Client: The target is acetyltransferase YpeA from Staphylococcaceae: MKLVIRKPEVRDAERISVICSTGWRETVEGQLSKTFQQQTVNYWYSSEKIIQDIKKGSYSFVAETEGTVAGVIGGGMTGGRSAEVYVLYIDKKYRYHGIGKALLHKLTEHHQRKGAKKQWVSVQENNELGMPFYKARGFVQQSVKKTKSAAGEVQVSLRMKRDI

The starting binder is: DKEKIREIIELFFEIQQLMLQPGEEARRKAKRLYRELKRKVAEVDEDEFNNMPGINVLIKRLLEDLKELFEQ

Co-folded model of the target and the binder:
Amino acid sequence: MKLVIRKPEVRDAERISVICSTGWRETVEGQLSKTFQQQTVNYWYSSEKIIQDIKKGSYSFVAETEGTVAGVIGGGMTGGRSAEVYVLYIDKKYRYHGIGKALLHKLTEHHQRKGAKKQWVSVQENNELGMPFYKARGFVQQSVKKTKSAAGEVQVSLRMKRDI
Amino acid sequence: DKEKIREIIELFFEIQQLMLQPGEEARRKAKRLYRELKRKVAEVDEDEFNNMPGINVLIKRLLEDLKELFEQ
């Protein structure tokens, strides 16, 4: 599979919308009502909002394969020579093909050129895709937070870091 | 901090709803709630805020967008 990692363009907005809204709903599954999920998607993942966010640089890179955007990553510098990965979503059809690794590598090079020595991510413990991925990339758990959802479930969120 | 986190989430969704509405009244209310959200986010434990995956990132992005809209 030939993979191109590049900066997003306005023409990518519809694919980014689909990929991000799907991934975001999975991330918040069990935490938010359908109404709040739809309201959030309507605001954040409309074509107009995505185009605005592309122009502002909120999405750092996309992965393109076979003429199709298959994934997106966003992150930024957070001060103190630290950077954060804010979003990483891969289209389900393209998962497990090394796309996430390629996107993270590109973003990490970008962060390193800006002086970052540490890279952070926050991920839920029950995230079956994200937890193994970040651990395999050298992220180490720094803290654990247990919270109760509105339904009374205990949710465990992990703050993870790696040196870069 | 549990009550503060709940208030932050509620403000976040109310502001999102207002931003989807046309009109100056919705914008004025969104600006007032933005100030409250910014204050409450600054008051909570950083680790607790950062451990709301999926939501914390959108709250940070909303604050950045509204800073540009309301403070410039």

Consultant: Every structure and outcome here reflects a computed view of the interface, not a laboratory measurement.

Client: What does Met19→Phe do in the binder's first helix?

Consultant: Predicted binding is reduced. Met19 rests against the target's Tyr43, while the phenylalanine variant has no reliable bound arrangement. A flexible side chain may fit beside that tyrosine more easily than a rigid ring. The starting design remains the incumbent, the best so far.

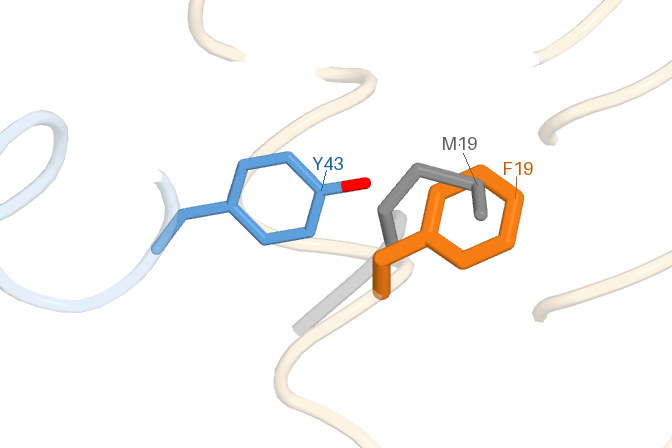
Met19→Phe beside target Tyr43, with the old side chain in gray, the new one in orange and target residues in blue. Only one of the repeated predictions is pictured each time, with dashes for its possible hydrogen bonds; the text goes by what most predictions agree on, which may be fewer bonds.

Client: And Val57→Met, in the binder's fourth helix?

Consultant: Predicted binding is essentially unchanged, so valine stays. Both side chains lie against the target's Tyr86. Binder Lys60 gains a hydrogen bond to that tyrosine and binder Glu48 loses its packing against target Lys145, with no clear net benefit.

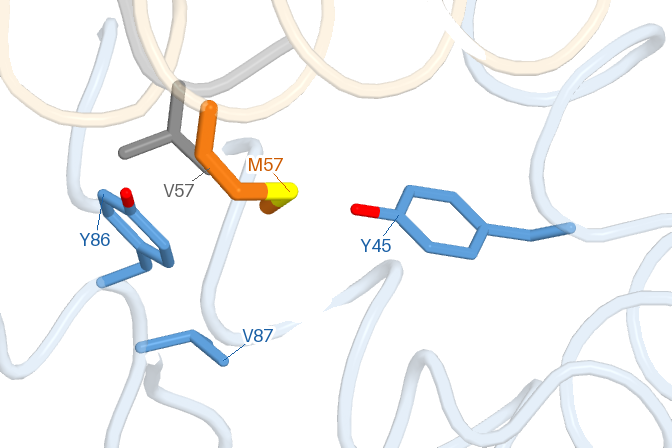
Val57→Met with target Tyr45, Tyr86 and Val87.

Client: What about Leu58→Glu, one position along?

Consultant: That is predicted to weaken binding greatly. Leu58 nestles against the target's Trp24 and Trp44, and with glutamate the binder cannot be placed with confidence. Burying a negative charge against those rings probably costs favorable interactions with water and returns little.

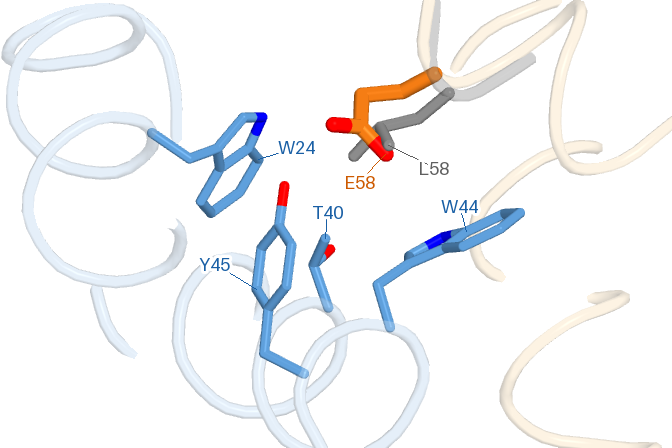
Leu58→Glu laid onto the incumbent's pose, with target Trp24, Thr40, Trp44 and Tyr45.

Client: How does Val57→Pro fare?

Consultant: Predicted affinity decreases sharply. Valine touches the target's Tyr86, but the proline variant yields no dependable complex. Proline lacks the backbone hydrogen that helices use for hydrogen bonding, so it may distort this part of the fourth helix.

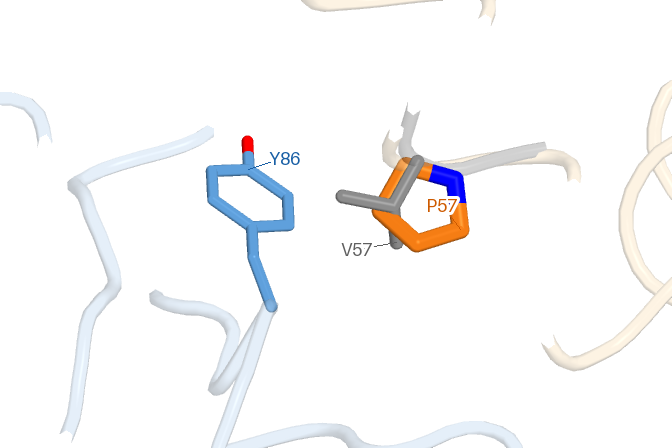
Val57→Pro superimposed on the incumbent's pose, beside target Tyr86.

Client: What happens with Leu58→Asp?

Consultant: It is expected to reduce affinity greatly. No trustworthy arrangement replaces leucine's packing against the target's Trp24 and Trp44. Aspartate carries glutamate's charge on a shorter side chain, and presumably suits this aromatic surface poorly for the same reason.

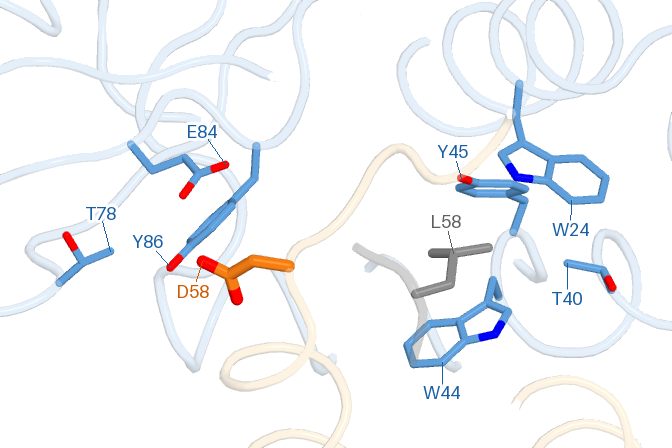
Leu58→Asp laid onto the incumbent's pose, among target residues including Trp24, Trp44 and Tyr45.

Client: And Ile55→Leu, at the start of the fourth helix?

Consultant: Predicted binding is improved, and this variant becomes the incumbent. Both residues touch the target's Leu32, so the contacts alone do not explain the gain. Moving the side chain's branch away from the backbone may help, since leucine generally suits a helix better than isoleucine.

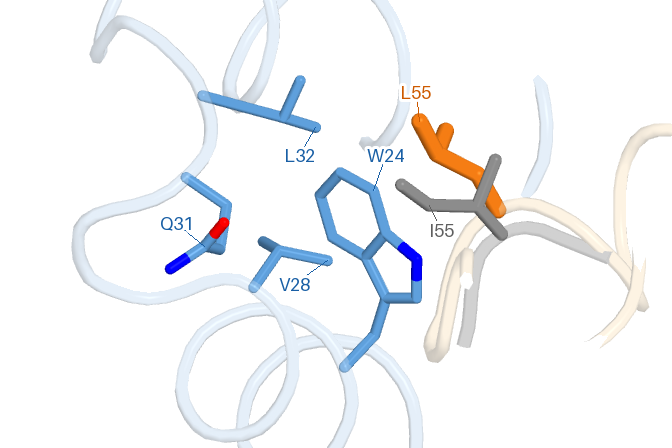
Ile55→Leu with target Trp24, Val28, Gln31 and Leu32.

Client: With Leu55 in place, what does Gln16→Ile do in the first helix?

Consultant: It is predicted to weaken binding severely. Gln16 hydrogen-bonds to the target's Thr40 and Trp44 while lying against Thr40 and Tyr43. Isoleucine's side chain cannot form those bonds, which may be why the variant has no convincing placement on the target.

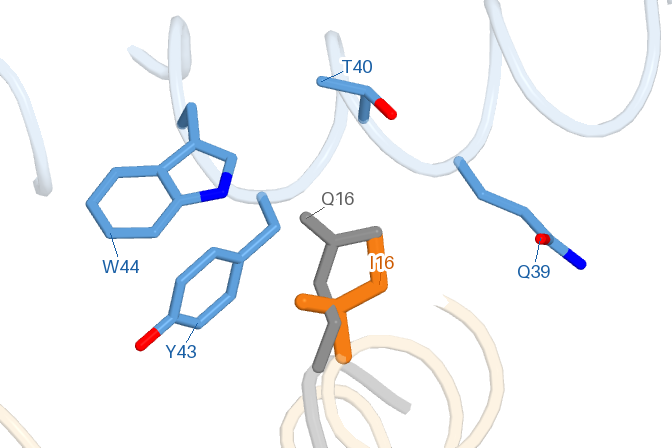
Gln16→Ile with target Gln39, Thr40, Tyr43 and Trp44.

Client: How about Val57→Phe?

Consultant: Predicted affinity increases, and Phe57 joins Leu55 in the incumbent. The ring keeps the contact with target Tyr86 and also reaches Val87, suggesting that it fills space valine leaves open. Elsewhere, binder Glu46 meets target Thr78 and binder Asp47 forms a salt bridge with target Arg159, though binder Leu55 eases away from target Leu32. The benefit may therefore extend beyond the ring itself.

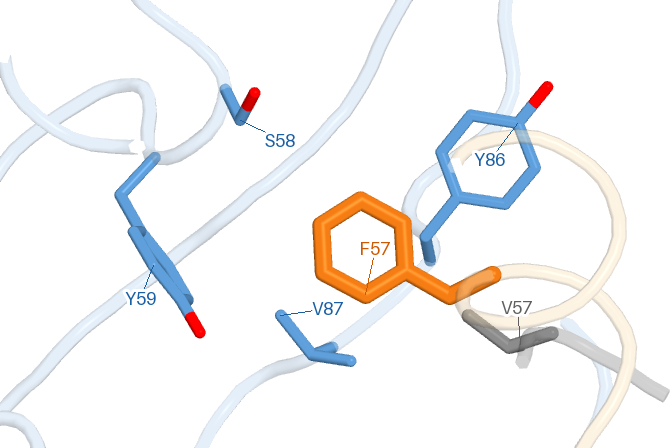
Val57→Phe with target Ser58, Tyr59, Tyr86 and Val87.

Client: What does Asn51→Ser do in the binder's third helix?

Consultant: Predicted binding stays about level, so asparagine is retained. Asn51 touches the target's Lys145 and Arg159 and hydrogen-bonds to Ser157. Serine gives up Arg159 but keeps Lys145 and has a backbone hydrogen bond to Ser157. A new salt bridge from binder Asp47 to target Lys145 may help compensate.

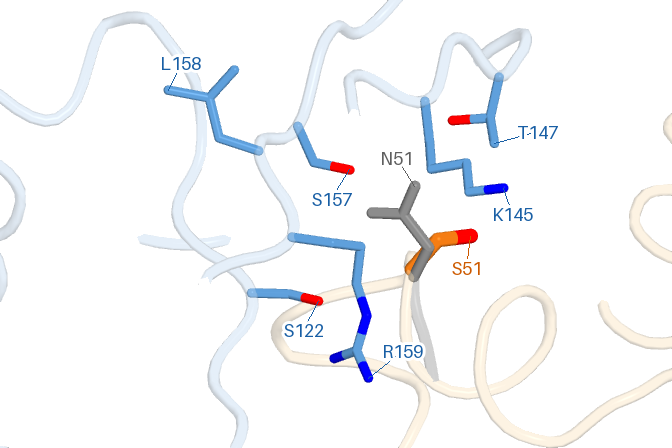
Asn51→Ser among target residues including Lys145, Ser157 and Arg159.

Client: And Leu58→Met?

Consultant: Predicted binding is greatly reduced. Methionine keeps leucine's contacts with the target's Trp24 and Trp44 and adds Thr40 and Tyr45, so the local contacts do not explain the drop. Binder Asp47 and Pro53 lose packing against target Arg159 and Gln124, respectively. Perhaps leucine's branched shape seats the whole binder better.

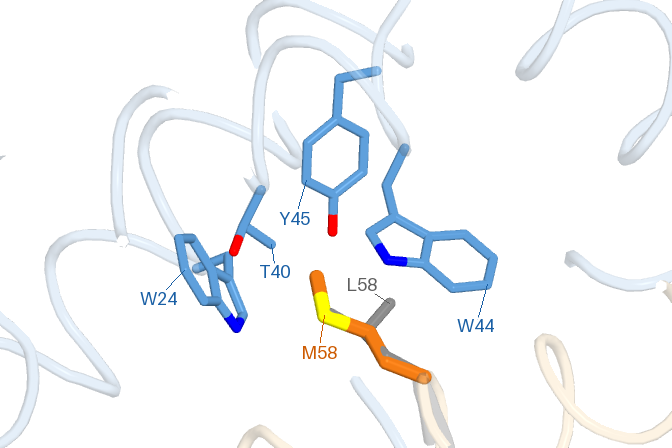
Leu58→Met with target Trp24, Thr40, Trp44 and Tyr45.

Client: What comes of Glu46→Asp, in the third helix?

Consultant: Expected affinity is much the same, and the incumbent stands. Glutamate rests on the target's Thr78, which the shorter aspartate only grazes. Binder Asp47 also loses its packing against target Arg159. Neither of those packing contacts appears to contribute much.

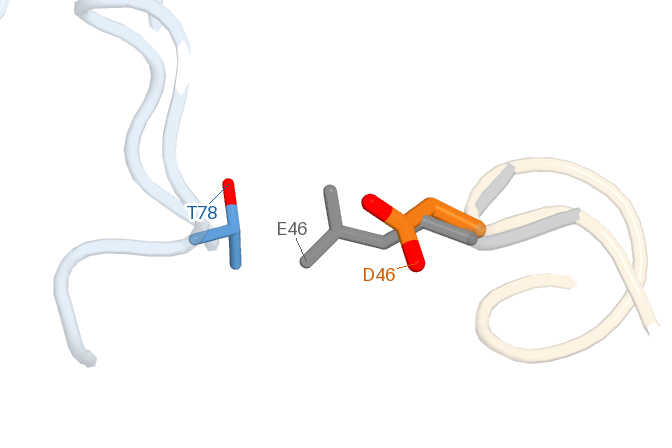
Glu46→Asp beside target Thr78.

Client: How does Leu55→Lys compare?

Consultant: Predicted affinity decreases steeply. In the incumbent, Leu55 only brushes the target's Leu32. Lysine lies more fully against it and hydrogen-bonds to target Gln31, so the loss is not evident from the contacts. One possibility is that placing a charge beside a nonpolar residue costs more than the hydrogen bond repays.

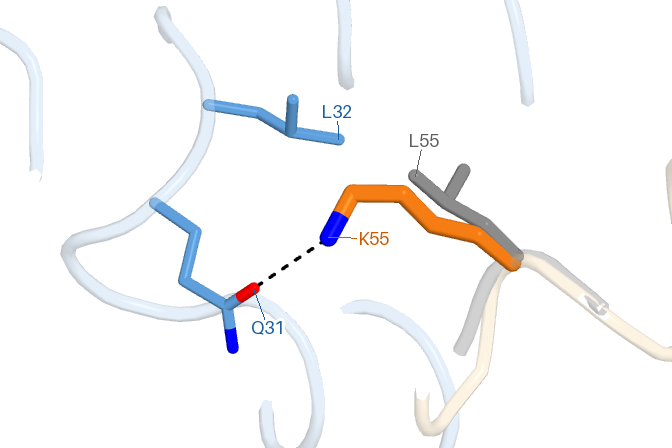
Leu55→Lys with target Gln31 and Leu32.

Client: What about Gln17→Leu, in the first helix?

Consultant: It leaves predicted binding about unchanged and is not carried forward. Glutamine hardly reaches the target's Gln39, whereas leucine settles against it. A nonpolar side chain probably gains little from covering that polar neighbor.

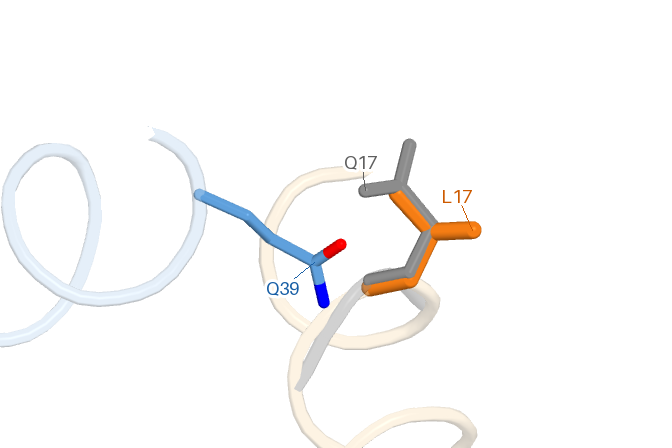
Gln17→Leu beside target Gln39.

Client: And Pro53→Ile, in the loop between the binder's third and fourth helices?

Consultant: This substitution is predicted to strengthen binding, so the incumbent now carries Ile53, Leu55 and Phe57. Proline touches the target's Ser122, Gln124 and Ser157; isoleucine keeps these and adds Val123. Binder Asn50 also gains packing against target Arg159, while binder Asn56 loses it against target Tyr86. Fuller coverage of the target's strands is a plausible cause, though a freer loop backbone could contribute.

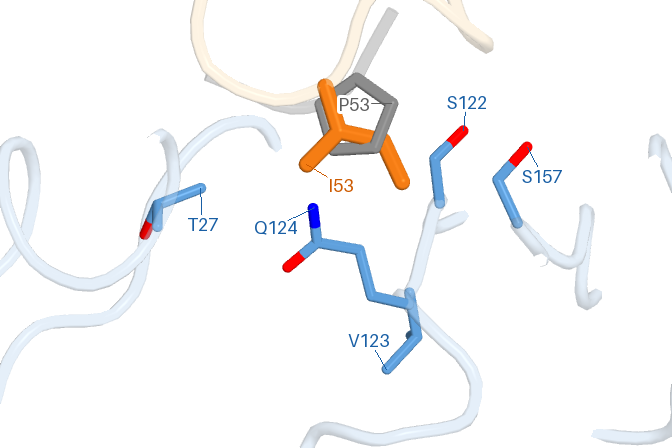
Pro53→Ile with target Thr27, Ser122, Val123, Gln124 and Ser157.

Client: What does Asn50→His do in the third helix?

Consultant: Predicted affinity holds roughly steady, so Asn50 stays. Both residues touch the target's Glu84 and Arg159 and make a backbone hydrogen bond to Ser122. Histidine also reaches target Tyr86, as does binder Asn56 in this variant, without apparent benefit.

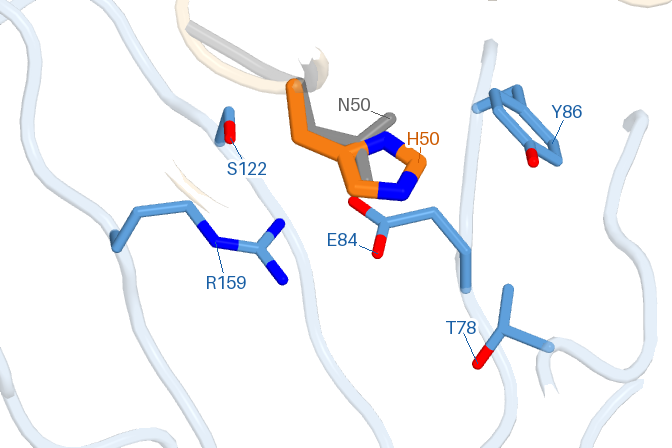
Asn50→His with target Thr78, Glu84, Tyr86, Ser122 and Arg159.

Client: How does Phe57→Pro turn out?

Consultant: Predicted binding is much reduced. Phenylalanine covers the target's Tyr86 and Val87, while proline scarcely meets Tyr86. Binder Gln16 also loses its hydrogen bond and packing with target Thr40. Since proline fares badly in place of valine too, a disturbed helix probably adds to the cost of losing the ring.

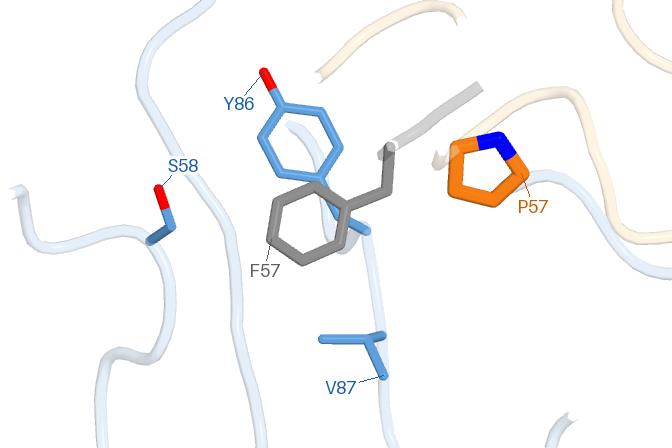
Phe57→Pro with target Ser58, Tyr86 and Val87.

Client: And Leu58→Val?

Consultant: That is expected to reduce affinity, so leucine stays. Leucine spans the target's Trp24 and Trp44, but the shorter valine reaches only Trp44. Together with the acidic and methionine variants, this suggests that the site selects for length and shape as well as nonpolar character.

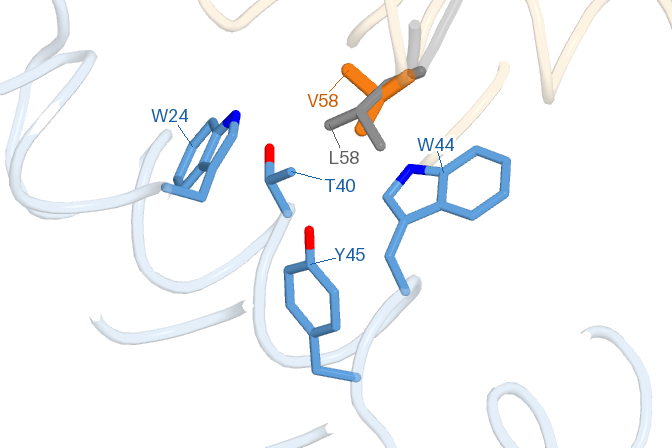
Leu58→Val with target Trp24, Thr40, Trp44 and Tyr45.

Client: What happens with Leu55→Met?

Consultant: There is no clear change in predicted binding, and the incumbent remains. Both side chains only skim the target's Trp24 and Leu32. The position seems to accept either of these nonpolar, helix-friendly residues more readily than isoleucine or charged lysine.

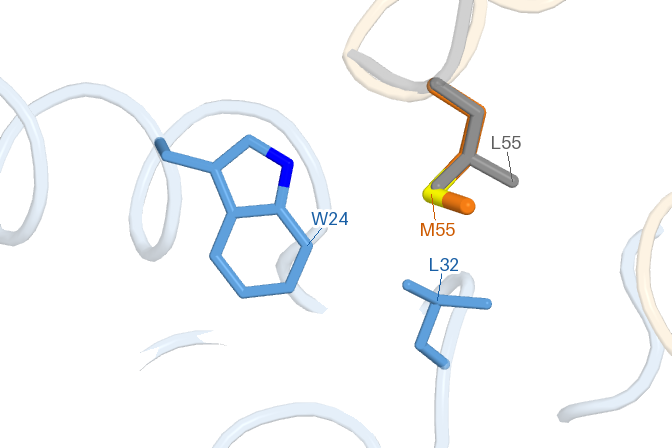
Leu55→Met with target Trp24 and Leu32.

Client: How about Asn51→Gln?

Consultant: Predicted binding is effectively unchanged, so Asn51 is kept. Glutamine preserves the contacts with the target's Lys145 and Arg159 and the hydrogen bond to Ser157. With serine also tolerated, the length of this polar side chain appears to matter little.

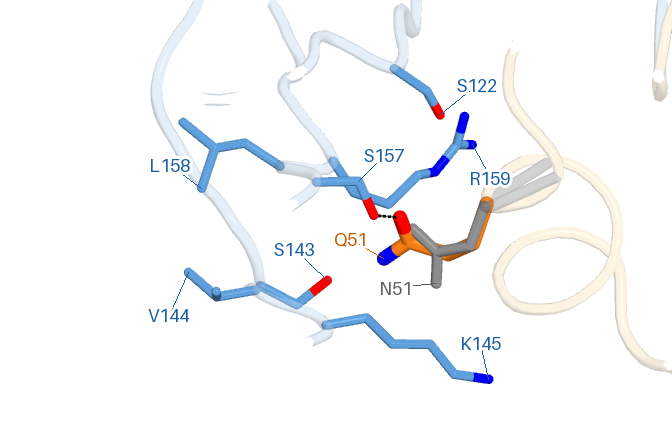
Asn51→Gln among target residues including Lys145, Ser157 and Arg159.

Client: Which design is best overall?

Consultant: The one combining Pro53→Ile, Ile55→Leu and Val57→Phe. Its predicted binding is greatly improved over the start, and its interface is modelled with confidence. Its sequence is: DKEKIREIIELFFEIQQLMLQPGEEARRKAKRLYRELKRKVAEVDEDEFNNMIGLNFLIKRLLEDLKELFEQ

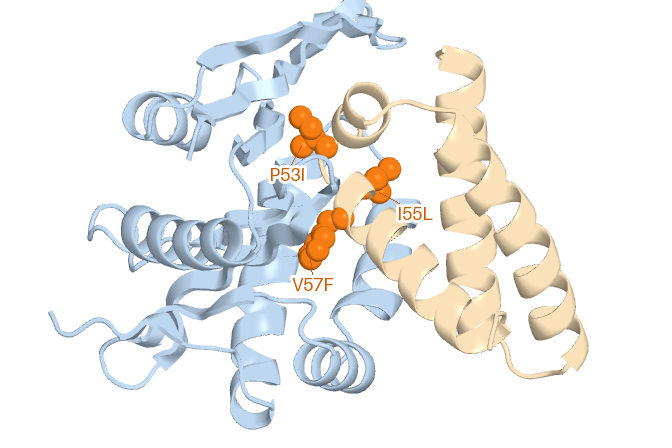
The whole final complex, with the target in pale blue, the binder in pale orange and the side chains that differ from the start as orange spheres.

Client: What does this target want from a binder?

Consultant: The predictions favor a closely fitted nonpolar center, built from the binder's loop and fourth helix. That means leucine at 58 against target Trp24 and Trp44, phenylalanine at 57 against target Tyr86 and Val87, and isoleucine at 53 along the target strand from Ser122 to Gln124. Leucine or methionine suits position 55. In the first helix, they favor glutamine at 16, hydrogen-bonded to target Thr40 and Trp44, and methionine over phenylalanine at 19, beside target Tyr43.

The modelled interface also includes contacts that no substitution tests. Binder Phe12 and Leu62 lie against target Trp44, binder Phe13 meets target Leu32 and Phe36, and the backbone of binder Gly54 hydrogen-bonds to target Trp24. Salt bridges link binder Arg61 to target Asp53, binder Asp65 to target Lys49 and Lys56, and binder Glu68 to that same Lys56.

Binder positions 17, 46, 50 and 51 tolerate the substitutions tried, without gain. The predictions disfavor proline at 57, lysine at 55, isoleucine at 16, and acidic residues, methionine or valine at 58. Extra contacts alone are a poor guide, as methionine at 58 and lysine at 55 both touch more of the target yet are predicted to bind far more weakly.